# Design review: a minibinder against a Streptomyces hydroxylacyl-CoA dehydrogenase

The binder covers an alanine-rich helix and neighbouring loops on its target, a hydroxylacyl-CoA dehydrogenase from Streptomyces. All structures and binding outcomes here are computed predictions, not measurements.

Target sequence: MAPPNAPRGHPVTSDSIAPVATPFETPFDTPDTAVDIALYHDIQQFYVRQMHAGDGGDFTAWAASFTEDAVFVSNGLPAPVAGRAAIDAATRAGAAARAERGATHRHVVTMLDVRPKGEHRAEARSYVLVVEAIRGGATTVHVSTVCEDRLVLREGRWLVEERRVTRDDRPKRTSA

Starting binder, 63 residues: SDTEERLIDALARLYRAIERGDEDRARAVIDEIESIAASSDDDDDADAIKITALNIFDYSRSQ

Here is the predicted structure of the unmutated complex.
Amino acid sequence: MAPPNAPRGHPVTSDSIAPVATPFETPFDTPDTAVDIALYHDIQQFYVRQMHAGDGGDFTAWAASFTEDAVFVSNGLPAPVAGRAAIDAATRAGAAARAERGATHRHVVTMLDVRPKGEHRAEARSYVLVVEAIRGGATTVHVSTVCEDRLVLREGRWLVEERRVTRDDRPKRTSA
Amino acid sequence: SDTEERLIDALARLYRAIERGDEDRARAVIDEIESIAASSDDDDDADAIKITALNIFDYSRSQ
């Protein structure tokens, strides 16, 4: 006679009911660094709003997402763009030039890695793909980048203090 | 400000001239940007926009 089967689906995992009394040691209990879920969510939402603003032409909201003295660095530029006003101007001018040639850009932020750097600071690294759609024409991945940001929390709002963008289609340069 | 709006419009024209390879037009726009910025003393934002435009133009010529 085969031994009787234990009831299957014993509901030991579904509720606040006392756990199954099967003690064992877990020899693989190792410390790890848990992702700060609340911080990650907040930074992800920050980028969603920032890219929607810039791509959607809400340049006031776009500019307000940078500190007044923010710096934008890229290997697609010969020198840093210094200050909120210059970052805003470059974005507005770029959008106007694209509109003239019938181009629409969408910034797709993905592979986000958020690192807390003190109570009101974070660093974030992401891949940003810029999709370009030409009116009546092709839609392509126009540029592929790594974006590395220094972020500060001020008055309940995350702001970019420094943005470093590395375009994959250009030579990589280190600042002198 | 009115100065910043003029600079932004000029910067857009600079981008278009560079995209077309029209160096004479790009130089004319740079001169205009410098004139607009000079008309606004003690405007750090206008100066930053001007510097950005000059850097973009210099970079486009080195390519």

At the start, the binder's first helix lies along the target helix from A89 to E100. Its third helix meets target A85, A86 and A89 and the loop around P78 and V81. Each design is made from, and compared with, the best one so far, called the current lead.

## 1. I49Y and T52M

Together, I49Y and T52M are likely a large setback. In the starting binder's third helix, I49 rests on target A86 and A89, and T52 on target V81. With both enlarged, no reliable binding arrangement is predicted. Crowding is a plausible cause, though neither edit is tested alone. The starting binder remains the lead.

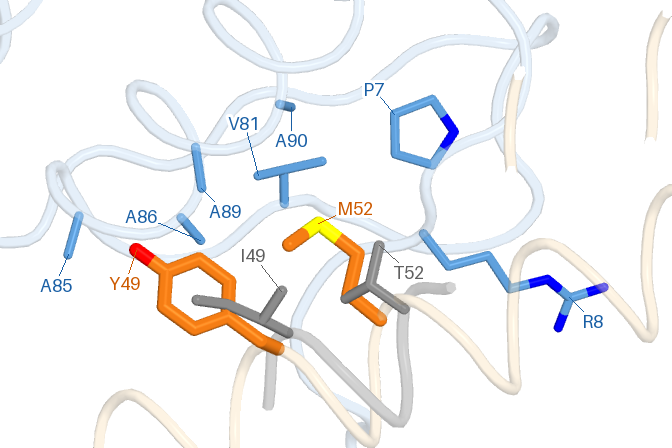
I49Y and T52M near target V81, A86 and A89, with old side chains in gray, new ones in orange and target residues in blue. The close-ups each come from a single predicted structure, whose polar contacts are dashed; only those that persist from model to model count as bonds in the text.

## 2. L11A and E19Y

The pairing of L11A and E19Y is a large predicted loss for binding. In the first helix, binder L11 covers target A89 and A93, while E19 only grazes target A97 and R101. The variant cannot be placed on the target with confidence. Trimming leucine may leave a gap that the target's alanines are too short to fill, but the tyrosine could also contribute.

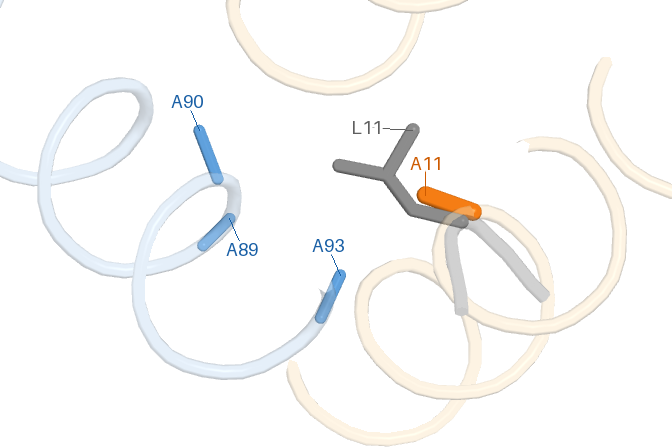
L11A beside target A89, A90 and A93, with the variant laid onto the earlier pose.

## 3. N55D and I56M

As a variant of the current lead, the design with N55D and I56M is predicted to be a much weaker binder. Both positions lie in the third helix. Binder residue 55 brushes target P78 and A79 before and after, and residue 56 has no lasting contact in either form. The contacts do not explain this result.

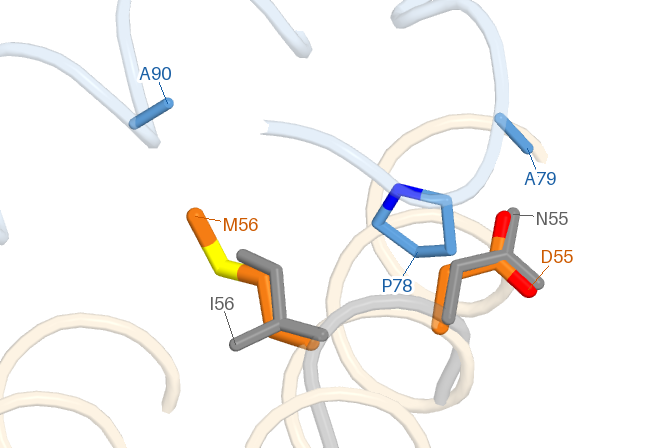
N55D and I56M with target P78, A79 and A90.

## 4. I8V

If you make I8V in this binder, predicted binding to the target goes up. Binder I8, in the first helix, sits against target A89 and R92. Valine keeps both and adds A93, while binder Y59 loses its contact with target G76. Valine is branched and nonpolar like isoleucine but a carbon smaller, which may let the helices settle together more snugly. This design becomes the current lead.

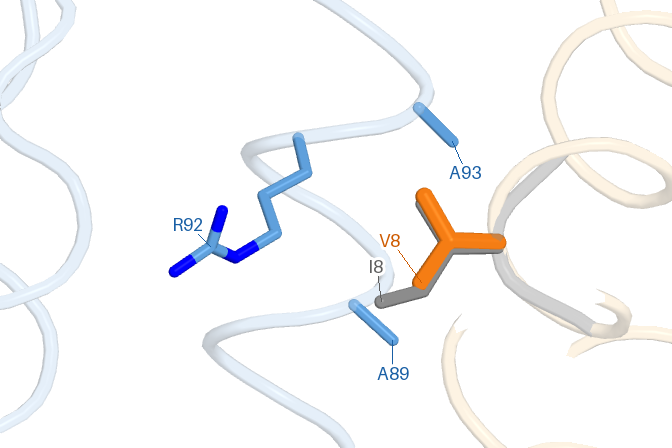
I8V against target A89, R92 and A93, with the old binder laid onto the new pose.

## 5. E4F and A48S

When it comes to E4F and A48S, modelled binding gets better. Binder E4, early in the first helix, has no stable target partner, whereas phenylalanine lies against target D88, A89 and R92. In the third helix, residue 48 only skims target A82 and A86 as either alanine or serine.

The ring is the likelier contributor, since it can cover alanine and the carbon stems of the charged side chains, but the edits arrive together. Both join V8 in the current lead.

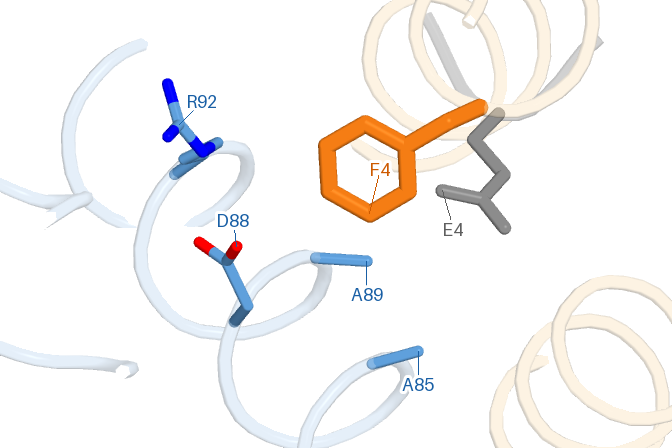
E4F among target A85, D88, A89 and R92.

## 6. R20M

Relative to the current lead, R20M is likely neutral for binding. Binder R20, in the first helix, forms a salt bridge with target E100. Methionine makes no persistent contact, while binder I49 picks up target A85. The bridge may be worth little, as is common for exposed charge pairs, or the added packing may offset its loss. The lead keeps R20.

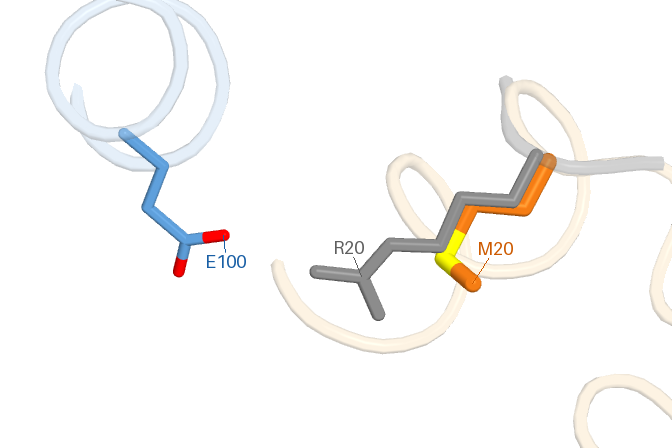
R20M beside target E100.

## 7. F4Y and S48F

Combining F4Y and S48F is likely a major setback. Binder Y4 hydrogen-bonds to target D88 and the backbone of A89 and leans on A85 and A89, but loses the phenylalanine's contact with R92. Binder F48 now presses on target A82, and the binder shifts position. Either the hydroxyl or the bulk at 48 could force a poorer fit, for which the new hydrogen bonds apparently do not compensate.

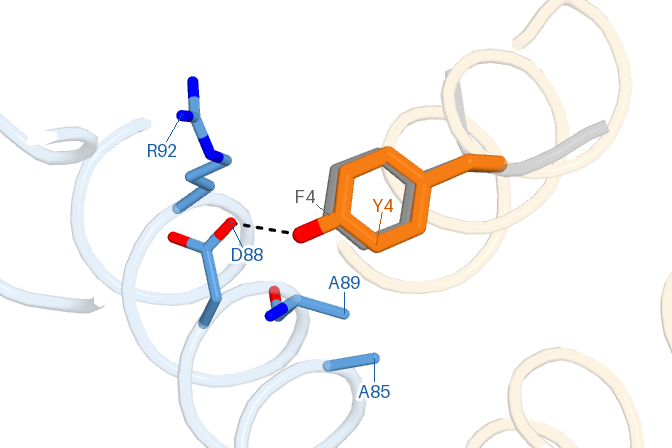
F4Y with target A85, D88, A89 and R92, the old binder laid onto the new pose.

## 8. Y15Q

Y15Q is a predicted loss for binding. Binder Y15, in the first helix, lies over target A93 and G94, whereas glutamine makes only glancing contact with these and with A90 and A97. Glycine has no side chain, so it leaves a shallow spot on the target helix. A broad ring probably covers this patch better than a flexible polar chain can.

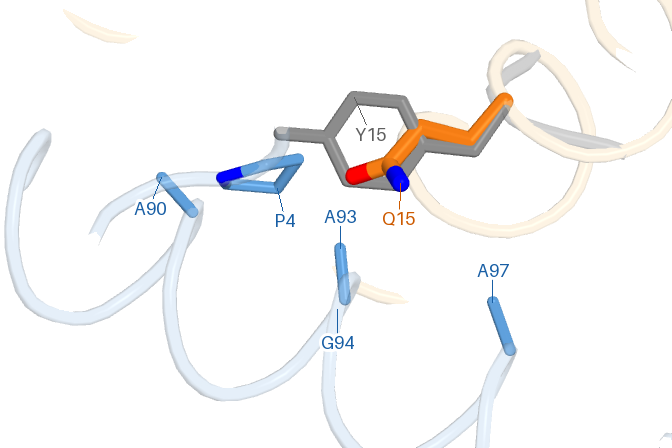
Y15Q near target A90, A93, G94 and A97, the old binder laid onto the new pose.

## 9. F4N

The F4N variant of the current lead is expected to be a far weaker binder. The phenylalanine's packing against target D88, A89 and R92 disappears, and the short, polar asparagine finds no lasting replacement. Because this edit stands alone, it isolates the importance of binder position 4 and supports the reading that the ring drives the gain in design 5.

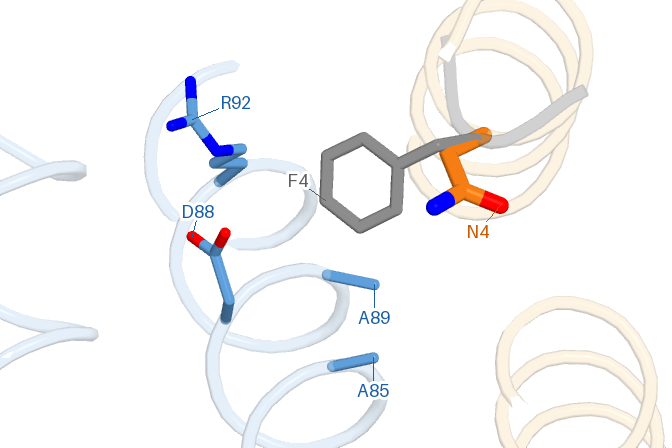
F4N beside target A85, D88, A89 and R92.

## 10. R16N and T52W

If you make R16N and T52W, predicted binding stays about where it is. Binder R16, in the first helix, lies along target A97 and E100 and forms a salt bridge with the latter. Asparagine offers only a hydrogen bond to E100. Binder W52 keeps target V81 and extends to L77, P78 and A90, the binder moves, and its I49 gains target A85.

Gains and losses may cancel. Position 52 can evidently accept bulk in this setting, which casts more suspicion on I49Y in design 1. Neither edit is kept.

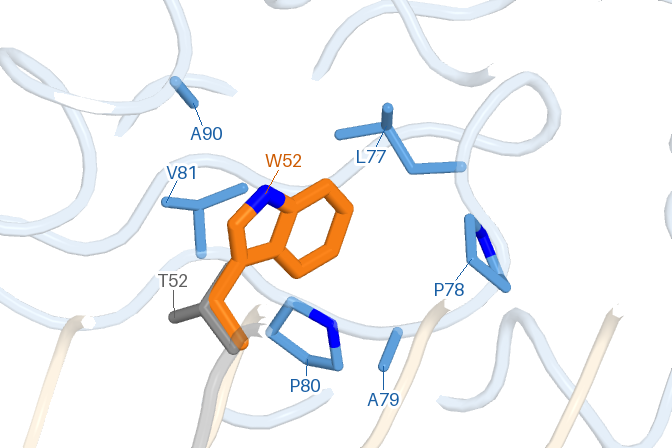
T52W with target L77, P78, V81 and A90, the old binder laid onto the new pose.

## 11. Y15L and E19W

With Y15L and E19W, computed binding remains much the same. Binder L15 holds target A93 but gives up G94. In the current lead, binder E19 forms a salt bridge with target R101, and tryptophan replaces it with packing against the same arginine. Leucine may preserve enough nonpolar cover, or tryptophan may make up a deficit. The lead is unchanged.

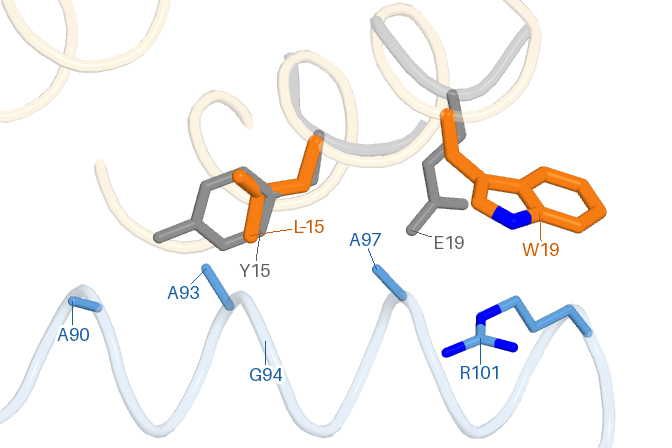
Y15L and E19W with target A93, G94, A97 and R101.

## 12. E19Q and Y59R

Relative to the current lead, E19Q with Y59R is likely very detrimental to binding. Binder Q19 loses the salt bridge to target R101. In the third helix, Y59 touches target G76 and P78 in this lead. Arginine retains P78 but brings a positive charge close to target R173, and the binder is displaced. Repulsion is a reasonable suspect, especially as design 11 tolerates losing the bridge, but the effects are not separated.

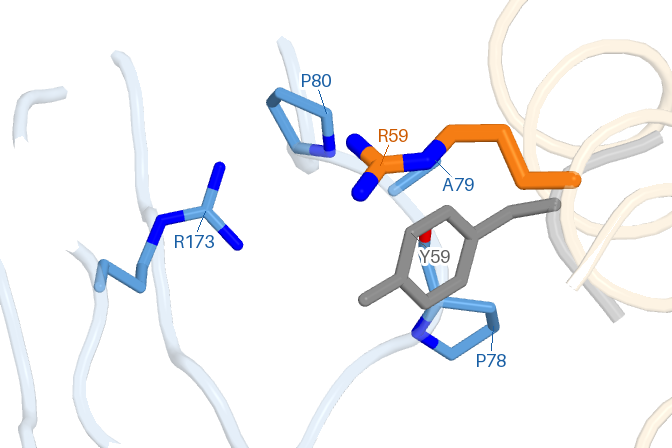
Y59R near target P78 and R173, the old binder laid onto the new pose.

## 13. F4E and A12L

F4E together with A12L is likely a severe setback. In the lead, binder F4 covers target D88, A89 and R92, and A12, in the first helix, meets target A93. The variant has no dependable predicted placement. Glutamate removes the ring and could put like charge near D88, while leucine may wedge the helices apart. Given design 9, losing F4 could be enough by itself.

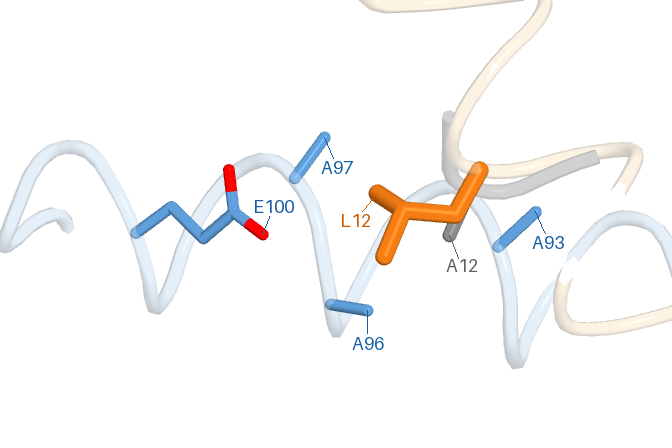
A12L with target A93, A96, A97 and E100.

## 14. A12M and E19W

The combination of A12M and E19W is a loss for modelled binding. Binder M12 reaches beyond target A93 to A96 and A97, yet W19 has no steady hold on target R101, and binder R16 stops packing against target E100. Since W19 does reach R101 in design 11, the longer side chain at 12 may be disturbing its neighbours, although the designs also differ at 15.

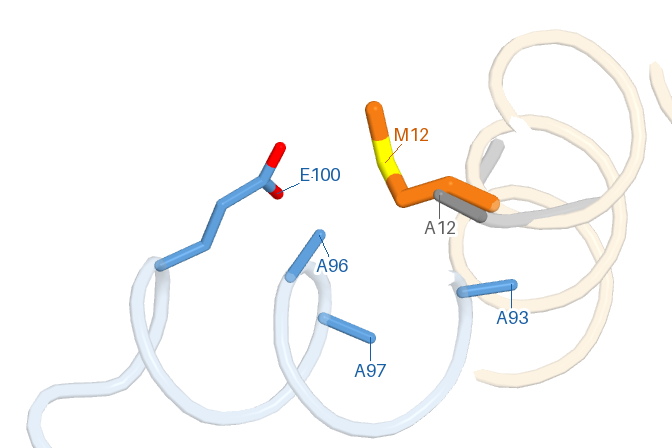
A12M against target A93, A96, A97 and E100.

## 15. Y15V and I49M

Carrying Y15V and I49M, this variant is predicted to be a much weaker binder than the current lead. Binder V15 loses target A93 and G94 and scarcely reaches A97. Binder M49 keeps target A89 but drops A86. Both helices thus give up packing, and either loss could matter. Valine, which suits position 8, appears too short at 15.

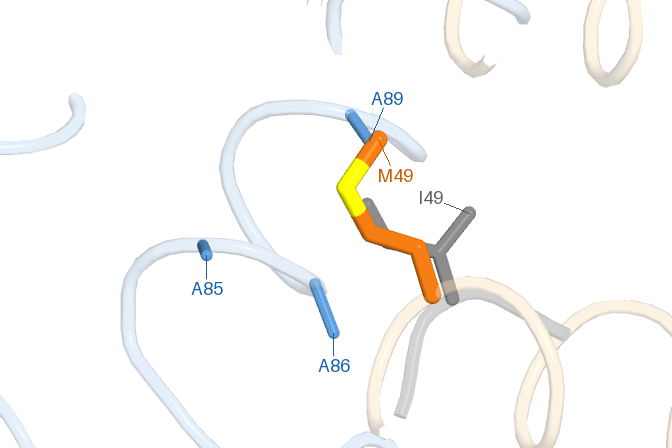
I49M beside target A85, A86 and A89.

## 16. Y15F and R16I

Make Y15F and R16I, and expected binding goes up. Binder F15 covers target A93 and G94 as tyrosine does, so that contact needs no hydroxyl. Binder I16 preserves the packing against target A97 and E100 without the salt bridge. This stretch seems to reward nonpolar cover more than charge pairing, though neither edit can take sole credit. Both are carried into the current lead.

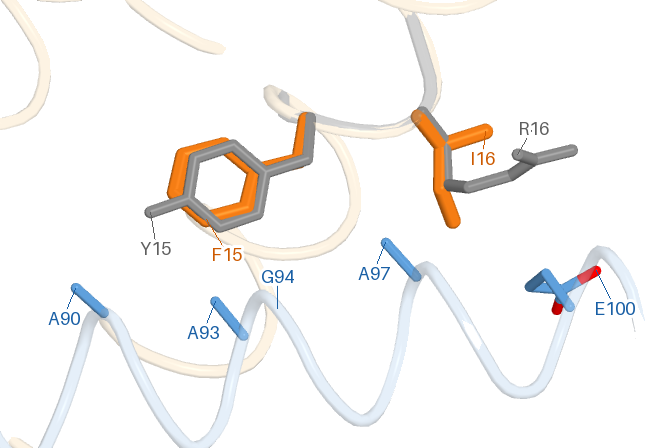
Y15F and R16I with target A93, G94, A97 and E100, the old binder laid onto the new pose.

## 17. S60F and Q63A

As for S60F and Q63A, predicted binding holds roughly level. Binder S60, late in the third helix, lightly touches target R8, and the terminal Q63 rests against it. Neither replacement keeps a stable contact, and the binder changes position. These contacts at the end of the chain therefore seem dispensable. The edits are not adopted.

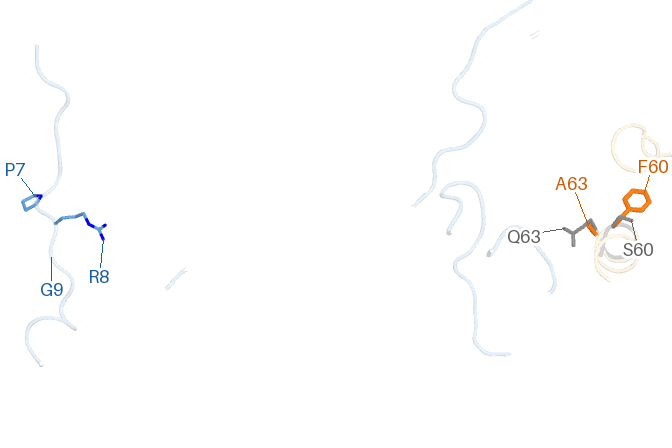
S60F and Q63A near target P7, R8 and G9.

## 18. F4M and E19P

Against the current lead, F4M with E19P is likely detrimental to binding. Binder M4 merely grazes target A85, leaving the ring's site on D88, A89 and R92. Binder P19 loses the faint contacts that E19 makes with target A97 and R101 in this lead, while binder F15 gains target A90. The missing ring is a plausible cause, and proline may also distort the first helix. The lead stands.

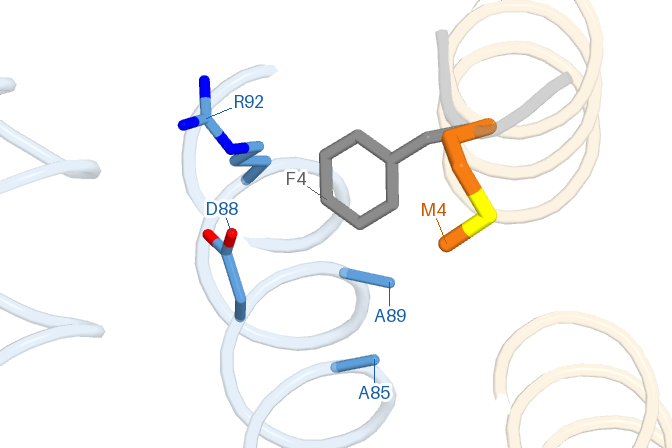
F4M with target A85, D88, A89 and R92.

## What this target wants from a binder

The best overall is design 16, which carries E4F, I8V, Y15F, R16I and A48S. It is predicted to bind far better than the starting binder, and its interface is modelled with confidence.

Final sequence: SDTFERLVDALARLFIAIERGDEDRARAVIDEIESIAASSDDDDDADSIKITALNIFDYSRSQ

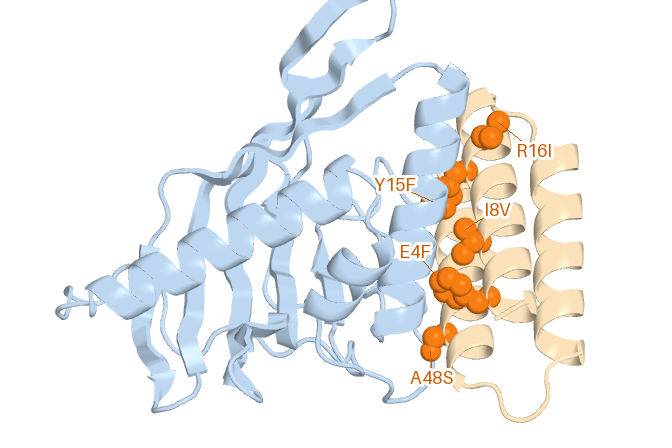
The final complex, with the target in pale blue, the binder in pale orange and side chains that differ from the start as orange spheres.

The predictions favor a nonpolar face on the binder's first helix, sized to the target's alanine-rich helix. That means phenylalanine at 4 against target D88, A89 and R92, and compact valine at 8. On evidence mostly from paired edits, they also favor leucine at 11, alanine at 12, a ring at 15 over target A93 and G94, and isoleucine at 16 against target A97 and E100.

On the third helix, they favor retaining I49 on target A86 and A89, and Y59 on target P78. Binder position 52 appears to have room for a larger side chain, while the salt bridges to target E100 and the contact from binder Q63 look expendable.

The predictions argue most directly against replacing the rings at 4 and 15 with polar amides. With less certainty about which edit is responsible, they also disfavor shortening 11, valine at 15, extra bulk at 12, 48 or 49, proline at 19, N55D with I56M, and a positive charge at 59 beside target R173.